Biochemist: The target is a SnoaL-like domain-containing protein from Burkholderiaceae.

Target sequence: MMTQEEISSAERACCRLVDEYCYAVDDCDADRFVEVFTADAVWDREGHAPLTGHEQLRAFFTGRRTDITTLHLCSNVLVNVLDADSATGRSYVTVFRSEGLAHREGLPPAIPDLVAQYTDDYRRTAHGWRIARRKVSVRFRGKG

Starting minibinder: DEEEDEELAELLERFRELLQSGDLSEEEKRELLAEVAQRLYRRAFRMSSERGLDEEEMREIMQRIRDQLEELANDAGLEWFWWYEII

Structure prediction before any mutation:
Amino acid sequence: MMTQEEISSAERACCRLVDEYCYAVDDCDADRFVEVFTADAVWDREGHAPLTGHEQLRAFFTGRRTDITTLHLCSNVLVNVLDADSATGRSYVTVFRSEGLAHREGLPPAIPDLVAQYTDDYRRTAHGWRIARRKVSVRFRGKG
Amino acid sequence: DEEEDEELAELLERFRELLQSGDLSEEEKRELLAEVAQRLYRRAFRMSSERGLDEEEMREIMQRIRDQLEELANDAGLEWFWWYEII
Repeated sequence: MMTQEEISSAERACCRLVDEYCYAVDDCDADRFVEVFTADAVWDREGHAPLTGHEQLRAFFTGRRTDITTLHLCSNVLVNVLDADSATGRSYVTVFRSEGLAHREGLPPAIPDLVAQYTDDYRRTAHGWRIARRKVSVRFRGKG
Repeated sequence: DEEEDEELAELLERFRELLQSGDLSEEEKRELLAEVAQRLYRRAFRMSSERGLDEEEMREIMQRIRDQLEELANDAGLEWFWWYEII
């Protein structure tokens, strides 16, 4: 039986993973990106084949275009702790996206590229909490 | 190696023909393109495992795959295809 303090600590750790993911993507940091996931994690964009495990996640991440700048704003984060080692979560993400280096000479318009929902499973590992599964469901798209 | 590359090129050409047929709905075209993407990525992951590719080599391969998928999406009349981006 978990104490209320243990539940709150787990919630904070899982919420931190939501933010760490967003910064890792926006900072183009492949090591930080894969580290937010369990070794056997599933990244599952609705309507597409899932990516499974650090090898596939890293390969997909490092193959990204280098002339794209993104900013992920995560919000409405709710975490439900199930037990000492597992939790679920849901959140929204608003993504801004700019192509090329034009933003260095002037700011791009503040128009979202998309809004999506994350549906997550979290697991406590020997090294802390990690994302075991993330489902991404796009709900709104910008014109691009 | 050369024979395998030729088989992949032929496979991609056949998928291009299917995407351009005009008989598929927009949803069906996106589903087909997702299948093509999955096969291309699985091939790249297999190459990495078998040849021990470093991070730069994998980045170049994944970039070529992304470019091919973008071209296929454009040829199919899809306004955008972002599945290869991390969201």

Structural biologist: All the structures and outcomes here are computational predictions, judged at the interface rather than measured.

Biochemist: What do the binder changes R66G, W82M, Y84K and E85Y do?

Structural biologist: This variant scores about level with the starting design, which remains the template, our best so far. Neither has a reliable placement on the target, so there are no contacts to compare.

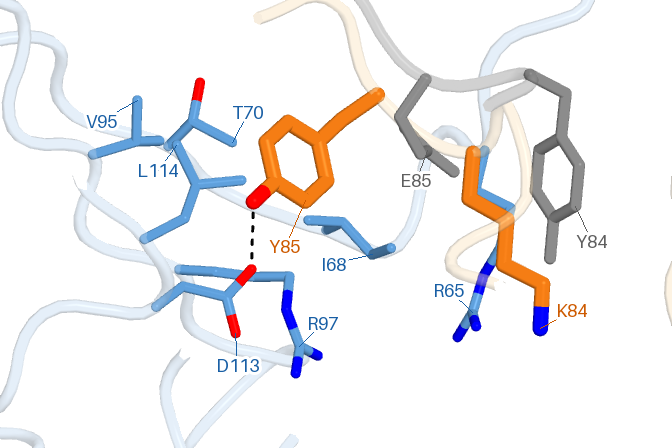
E85Y and Y84K, with old side chains gray, new ones orange, and target residues including R65, R97 and D113 blue. Here and below, any dashes link polar atoms that lie close in one sampled model; the description keeps to bonds found in a majority of the models.

Biochemist: What about I86S and I87R, at the tip of the binder's tail?

Structural biologist: The variant is predicted to bind worse. Losing two hydrophobic side chains may be the cost, but its position is too uncertain to say.

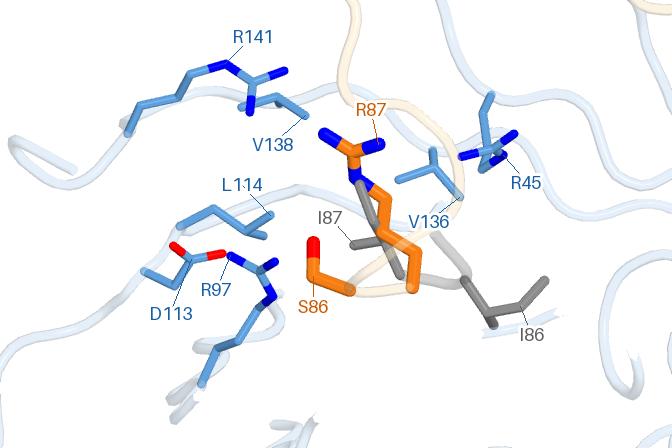
I87R and I86S with target R45, L114 and V136.

Biochemist: And W80M, W82H, W83I and Y84F, earlier in that loop?

Structural biologist: The prediction is essentially unchanged. Replacing the tail's tryptophans and removing a hydroxyl still leaves the binder without a settled position.

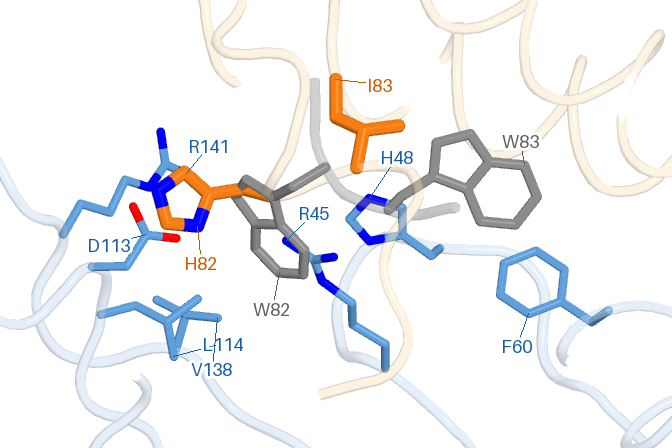
W82H and W83I with target R45, H48 and R141.

Biochemist: Suppose Y84F is paired with R59K in helix 3?

Structural biologist: That scores about the same as the template. Both changes are conservative, keeping a ring and a positive charge, and no clear docking emerges.

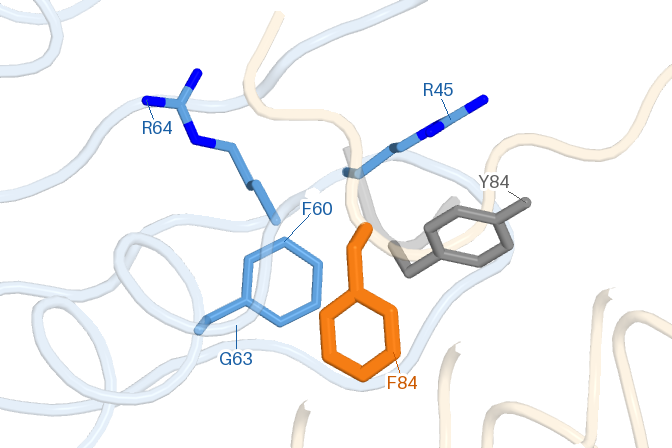
Y84F with target R45, F60, G63 and R64.

Biochemist: How about Q38E in helix 2, with I86L?

Structural biologist: It comes out roughly even in the prediction. With an added negative charge and a reshaped hydrophobic side chain, the interface remains undefined.

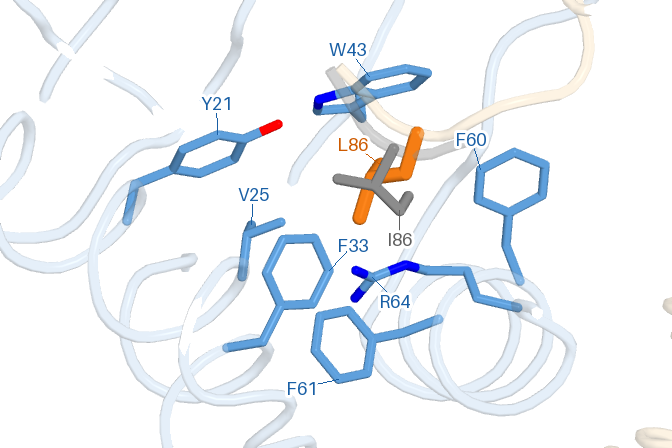
I86L with target Y21, V25, F33 and W43.

Biochemist: What happens with A34S, F81E, I86V and I87L?

Structural biologist: This variant is predicted to bind better and becomes the template, now with a defined pose. Binder L87 nestles among target V25, F33, W43, F60 and F61, a hydrophobic pocket suited to leucine, while its backbone hydrogen-bonds to target Y21 and Y118. The backbone of binder V86 bonds to target R45, binder E81 forms a salt bridge with target R141, and binder S34 grazes target G47. The changes arrive together, so none earns sole credit.

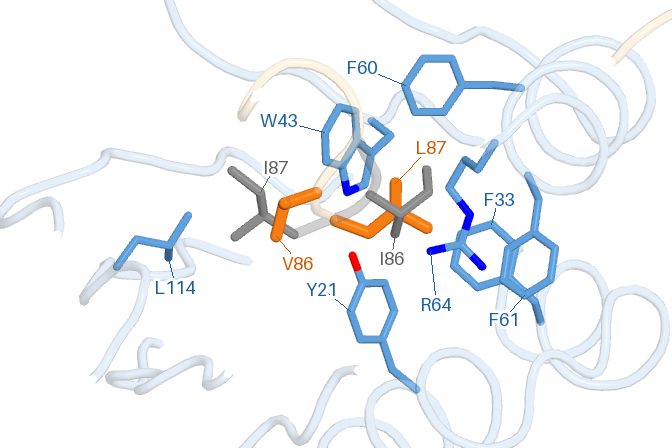
I87L and I86V with target Y21, F33, W43 and F60.

Biochemist: From there, what do E55R, M62V, W83L and L87Y do?

Structural biologist: They score far below the template, and the pose becomes unreliable. In the template, binder E55 rests on target T62, binder M62 on target F60 and G63, and binder W83 on target R45, V138 and R141. Tyrosine may be too bulky for leucine's pocket, though any of the changes could contribute.

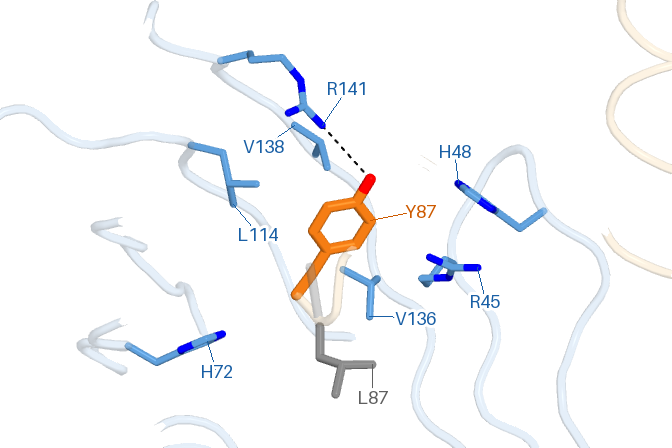
L87Y with target R45, H72, L114 and V136.

Biochemist: And F45L, E55N, M58F and R59T, across helices 2 and 3?

Structural biologist: That comes out far behind in the prediction, with no dependable docking. The template's F45 lies against target L51, A59 and F60, and its R59 against target T66. Smaller side chains may remove that support, while phenylalanine at 58 could crowd a spot methionine only brushes.

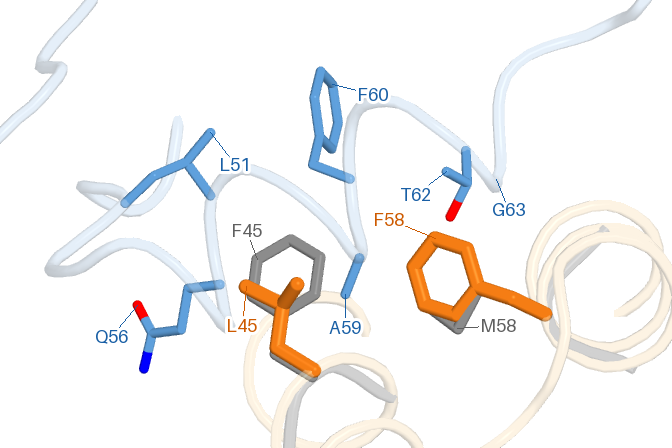
F45L and M58F, overlaid on the earlier pose, with target L51, A59 and F60.

Biochemist: What of R59K, M62K and W83I?

Structural biologist: The variant is predicted to bind far worse, and its placement is uncertain. Lysine at binder 62 puts a charge where methionine meets target F60, a plausible penalty that can't be separated from the other changes.

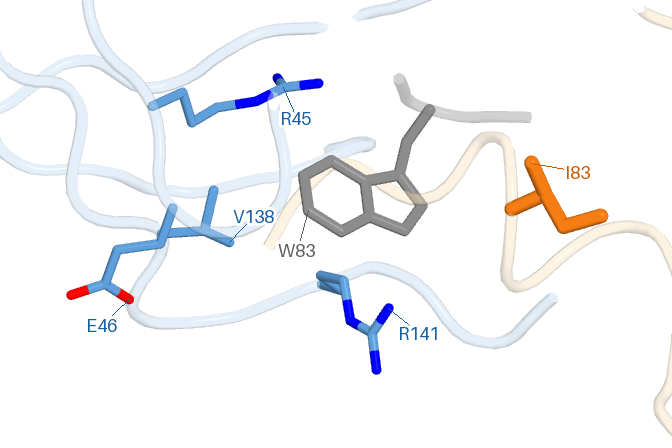
W83I, overlaid on the earlier pose, with target R45, V138 and R141.

Biochemist: How do F45Y, R66E and L87W fare?

Structural biologist: They score far below the template and lose the defined pose. Tryptophan may overfill the pocket, and tyrosine brings a hydroxyl to a hydrophobic patch. Binder R66 lies against target R65 in the template, so glutamate might seem attractive there, but it doesn't rescue this combination.

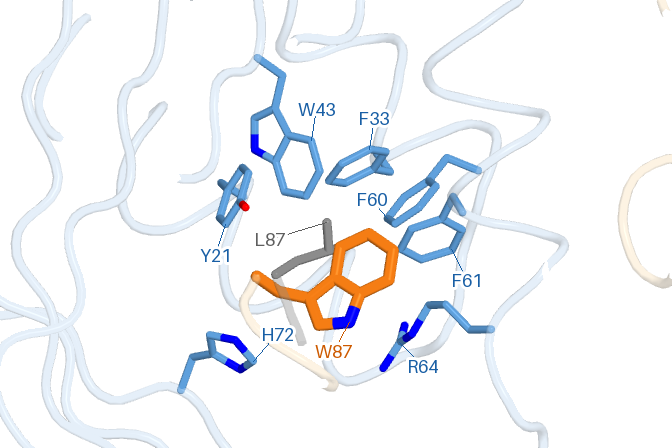
L87W with target Y21, F33, W43 and F60.

Biochemist: What about M58V and R66W?

Structural biologist: The prediction is about even, so the template stays. Binder V58 rests on target A59, which methionine only skims, and binder W66 trades target R65 for F60, G63 and R64. However, the pose shifts and binder W83 loses target R45 and V138, so gains and losses may cancel.

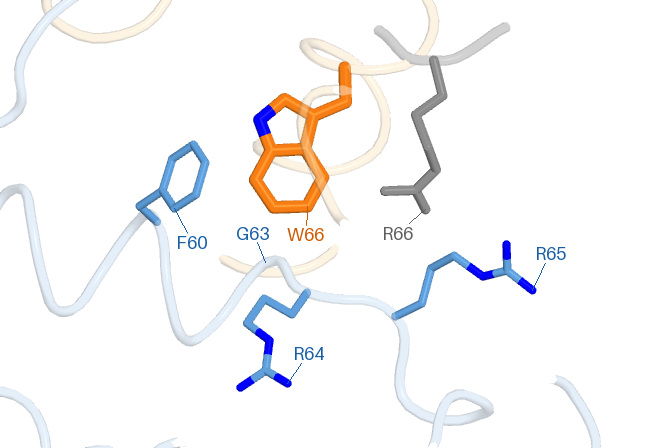
R66W with target F60, G63, R64 and R65.

Biochemist: And S48D with M62I?

Structural biologist: That pair is predicted to bind worse, with no trustworthy pose. Binder S48 has no consistent target contact to lose, so suspicion falls on branched isoleucine replacing flexible methionine against target F60 and G63. Aspartate could also unsettle helix 2.

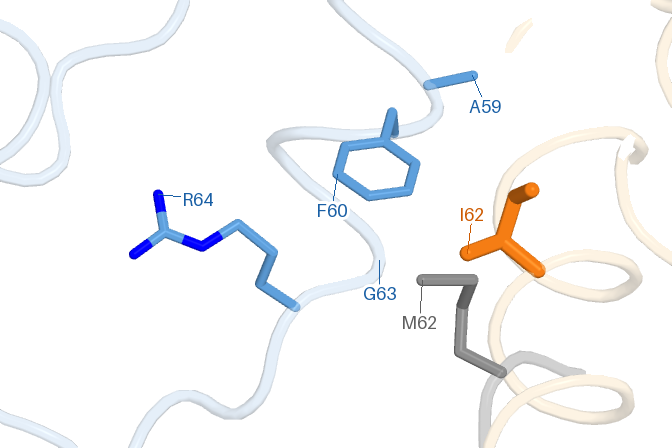
M62I with target A59, F60, G63 and R64.

Biochemist: What if the changes are R59Q and M62S?

Structural biologist: The variant scores below the template and can't be placed reliably. Shorter side chains may give up the packing of binder 59 on target T66 and binder 62 on target F60 and G63.

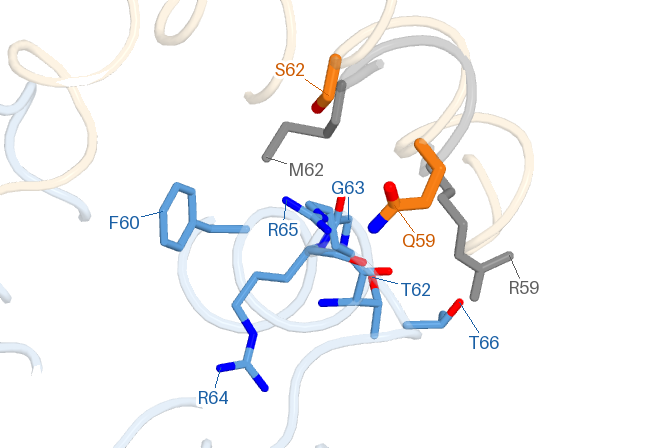
R59Q and M62S, overlaid on the earlier pose, with target F60, G63 and T66.

Biochemist: How does E31Y with W83I do?

Structural biologist: It comes out far ahead in the prediction and becomes the template. Binder Y31 lies against target H48 and A49, where glutamate has no steady contact. Binder I83 gives up tryptophan's packing but keeps the backbone hydrogen bond to target R45. The pose shifts: binder S34 and Q38 now bond to the backbone of target A49, while binder E55 leaves target T62 and binder M62 leaves target F60. Better anchoring of helix 2 probably outweighs those losses. W83I also appears in an earlier losing variant, so its company seems to matter.

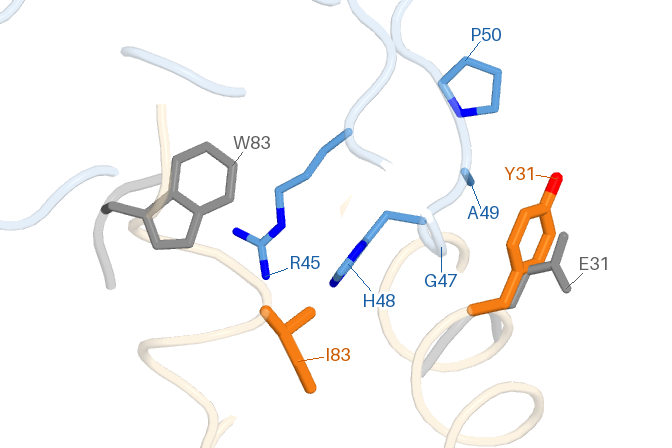
W83I and E31Y, with the old binder overlaid on the new pose, beside target R45, H48 and A49.

Biochemist: What do R42Q, F45V, R66K and E85A do to that template?

Structural biologist: They score below it. Binder 42 moves from target Q56 to a hydrogen bond with E55, and the backbone of binder A85 bonds to target R45. But binder V45 keeps only target A59, losing R58, and binder K66 lacks arginine's bond to the backbone of target G63. Those losses may outweigh the new bonds.

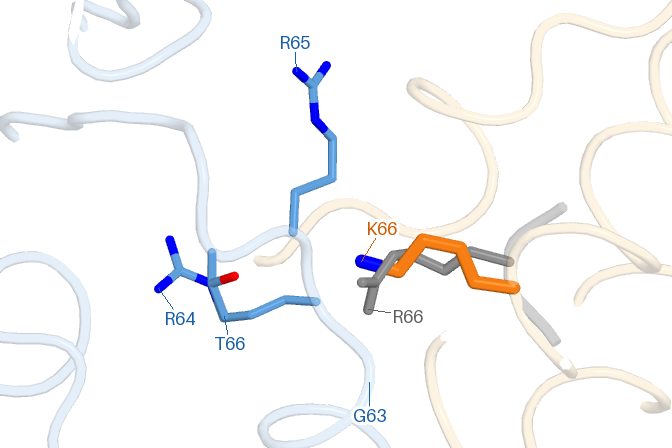
R66K with target G63, R64, R65 and T66.

Biochemist: And R30V with L87P?

Structural biologist: This variant is predicted to bind better, and both changes carry forward. Binder P87 keeps the backbone bonds to target Y21 and Y118 and the contact with W43, while exchanging target V25, F61 and R64 for R45, L114 and V136. Binder Y84 gains a hydrogen bond to target R65, though binder E79 and E81 lose salt bridges. Binder 30 only grazes target G47 and H48 either way, which suggests that compact, rigid proline helps seat the tail.

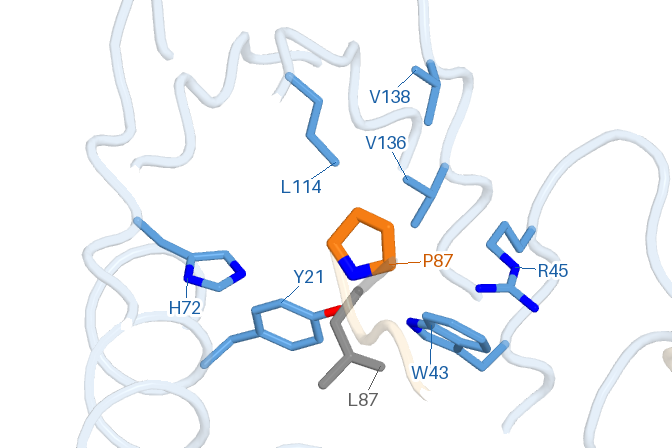
L87P with target Y21, W43, L114 and V136.

Biochemist: What about V30R, S34A, R46Y and Y84N?

Structural biologist: They come out far behind in the prediction, with the docking uncertain. The changes remove the binder side chains behind several polar links: S34 to the backbone of target A49, R46 to target E55, and Y84 to target R65. Their joint loss is a likely cause.

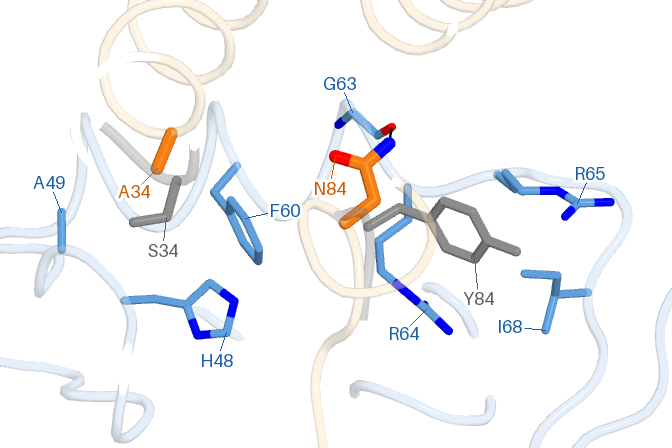
Y84N and S34A with target H48, A49, F60 and R65.

Biochemist: How do Y41M, M47Y and W82H fare?

Structural biologist: The variant scores above the template and replaces it. Binder H82 keeps the backbone bond to target R45, swaps packing against target H48 for a backbone bond to it, and meets target R141. Binder M41 keeps target G63 but loses F60, which binder Q38 now reaches, while binder Y47 makes no stable contact. Target R65 trades binder Y84 for a salt bridge with binder E81, and binder R59 bonds to the backbone of target T62. The gain may come from this wider rearrangement.

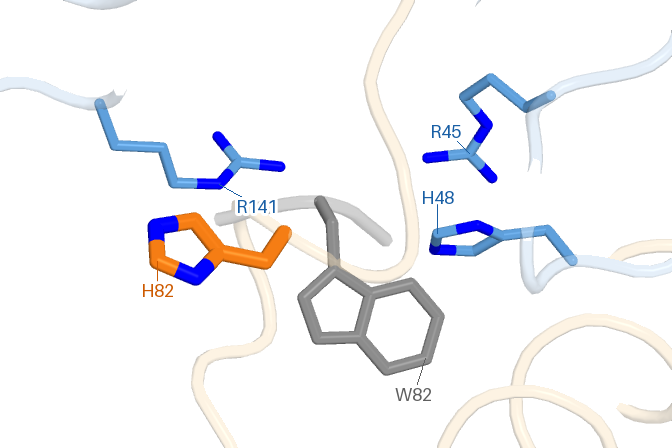
W82H with target R45, H48 and R141.

Biochemist: And Q38I with F45A?

Structural biologist: That is predicted to bind worse. Binder I38 still touches target A49 and L51 but cannot make glutamine's hydrogen bond to the A49 backbone. Binder A45 scarcely reaches target A59, whereas phenylalanine covers target E55, R58 and A59. Either loss could explain the drop.

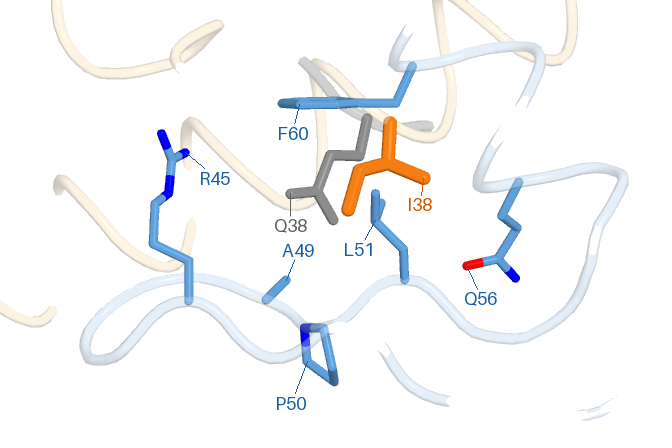
Q38I with target A49, L51, Q56 and F60.

Biochemist: Which design is best overall?

Structural biologist: The template that gains Y41M, M47Y and W82H, which is predicted to bind far better than the start. It also carries R30V, E31Y, A34S, F81E, W83I, I86V and, by way of leucine, I87P.

Its sequence: DEEEDEELAELLERFRELLQSGDLSEEEKVYLLSEVAQRLMRRAFRYSSERGLDEEEMREIMQRIRDQLEELANDAGLEWEHIYEVP

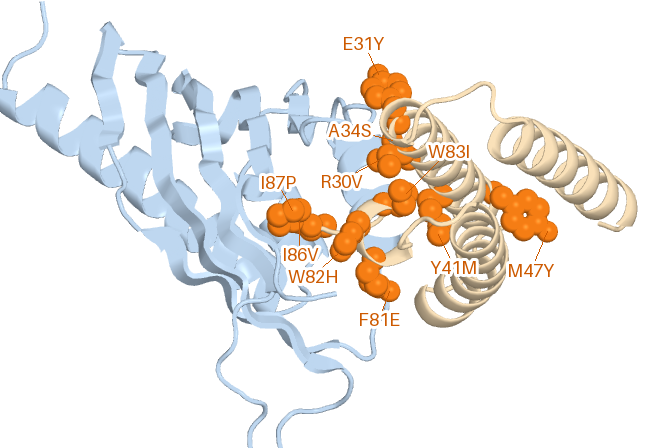
The final complex, with the target pale blue, the binder pale orange, and side chains that differ from the start as orange spheres.

Biochemist: So what does this target want from a binder?

Structural biologist: The predictions favor a tail ending in compact hydrophobic residues: binder V86 against target V25, F33 and F60, and binder P87 against target W43, L114 and V136. The tail's backbone supplies hydrogen bonds to target Y21, Y118, R45, H48 and H72, while its acidic E81 and E85 pair with target R65 and R141.

On helix 2, they favor an aromatic at 31 beside target H48 and A49, hydrogen-bonding side chains at 34 and 38 for the A49 backbone, phenylalanine at 45 over target R58 and A59, and a positive charge at 46 for target E55. On helix 3, binder R59, M62 and R66 line the target's stretch from T62 to T66, though tryptophan at 66 is tolerated in one variant.

They argue against large aromatics or arginine at binder 87, replacing binder F45 or M62, and stripping helix 2 of its polar links. Those cautions are inferences, since every variant combines several changes.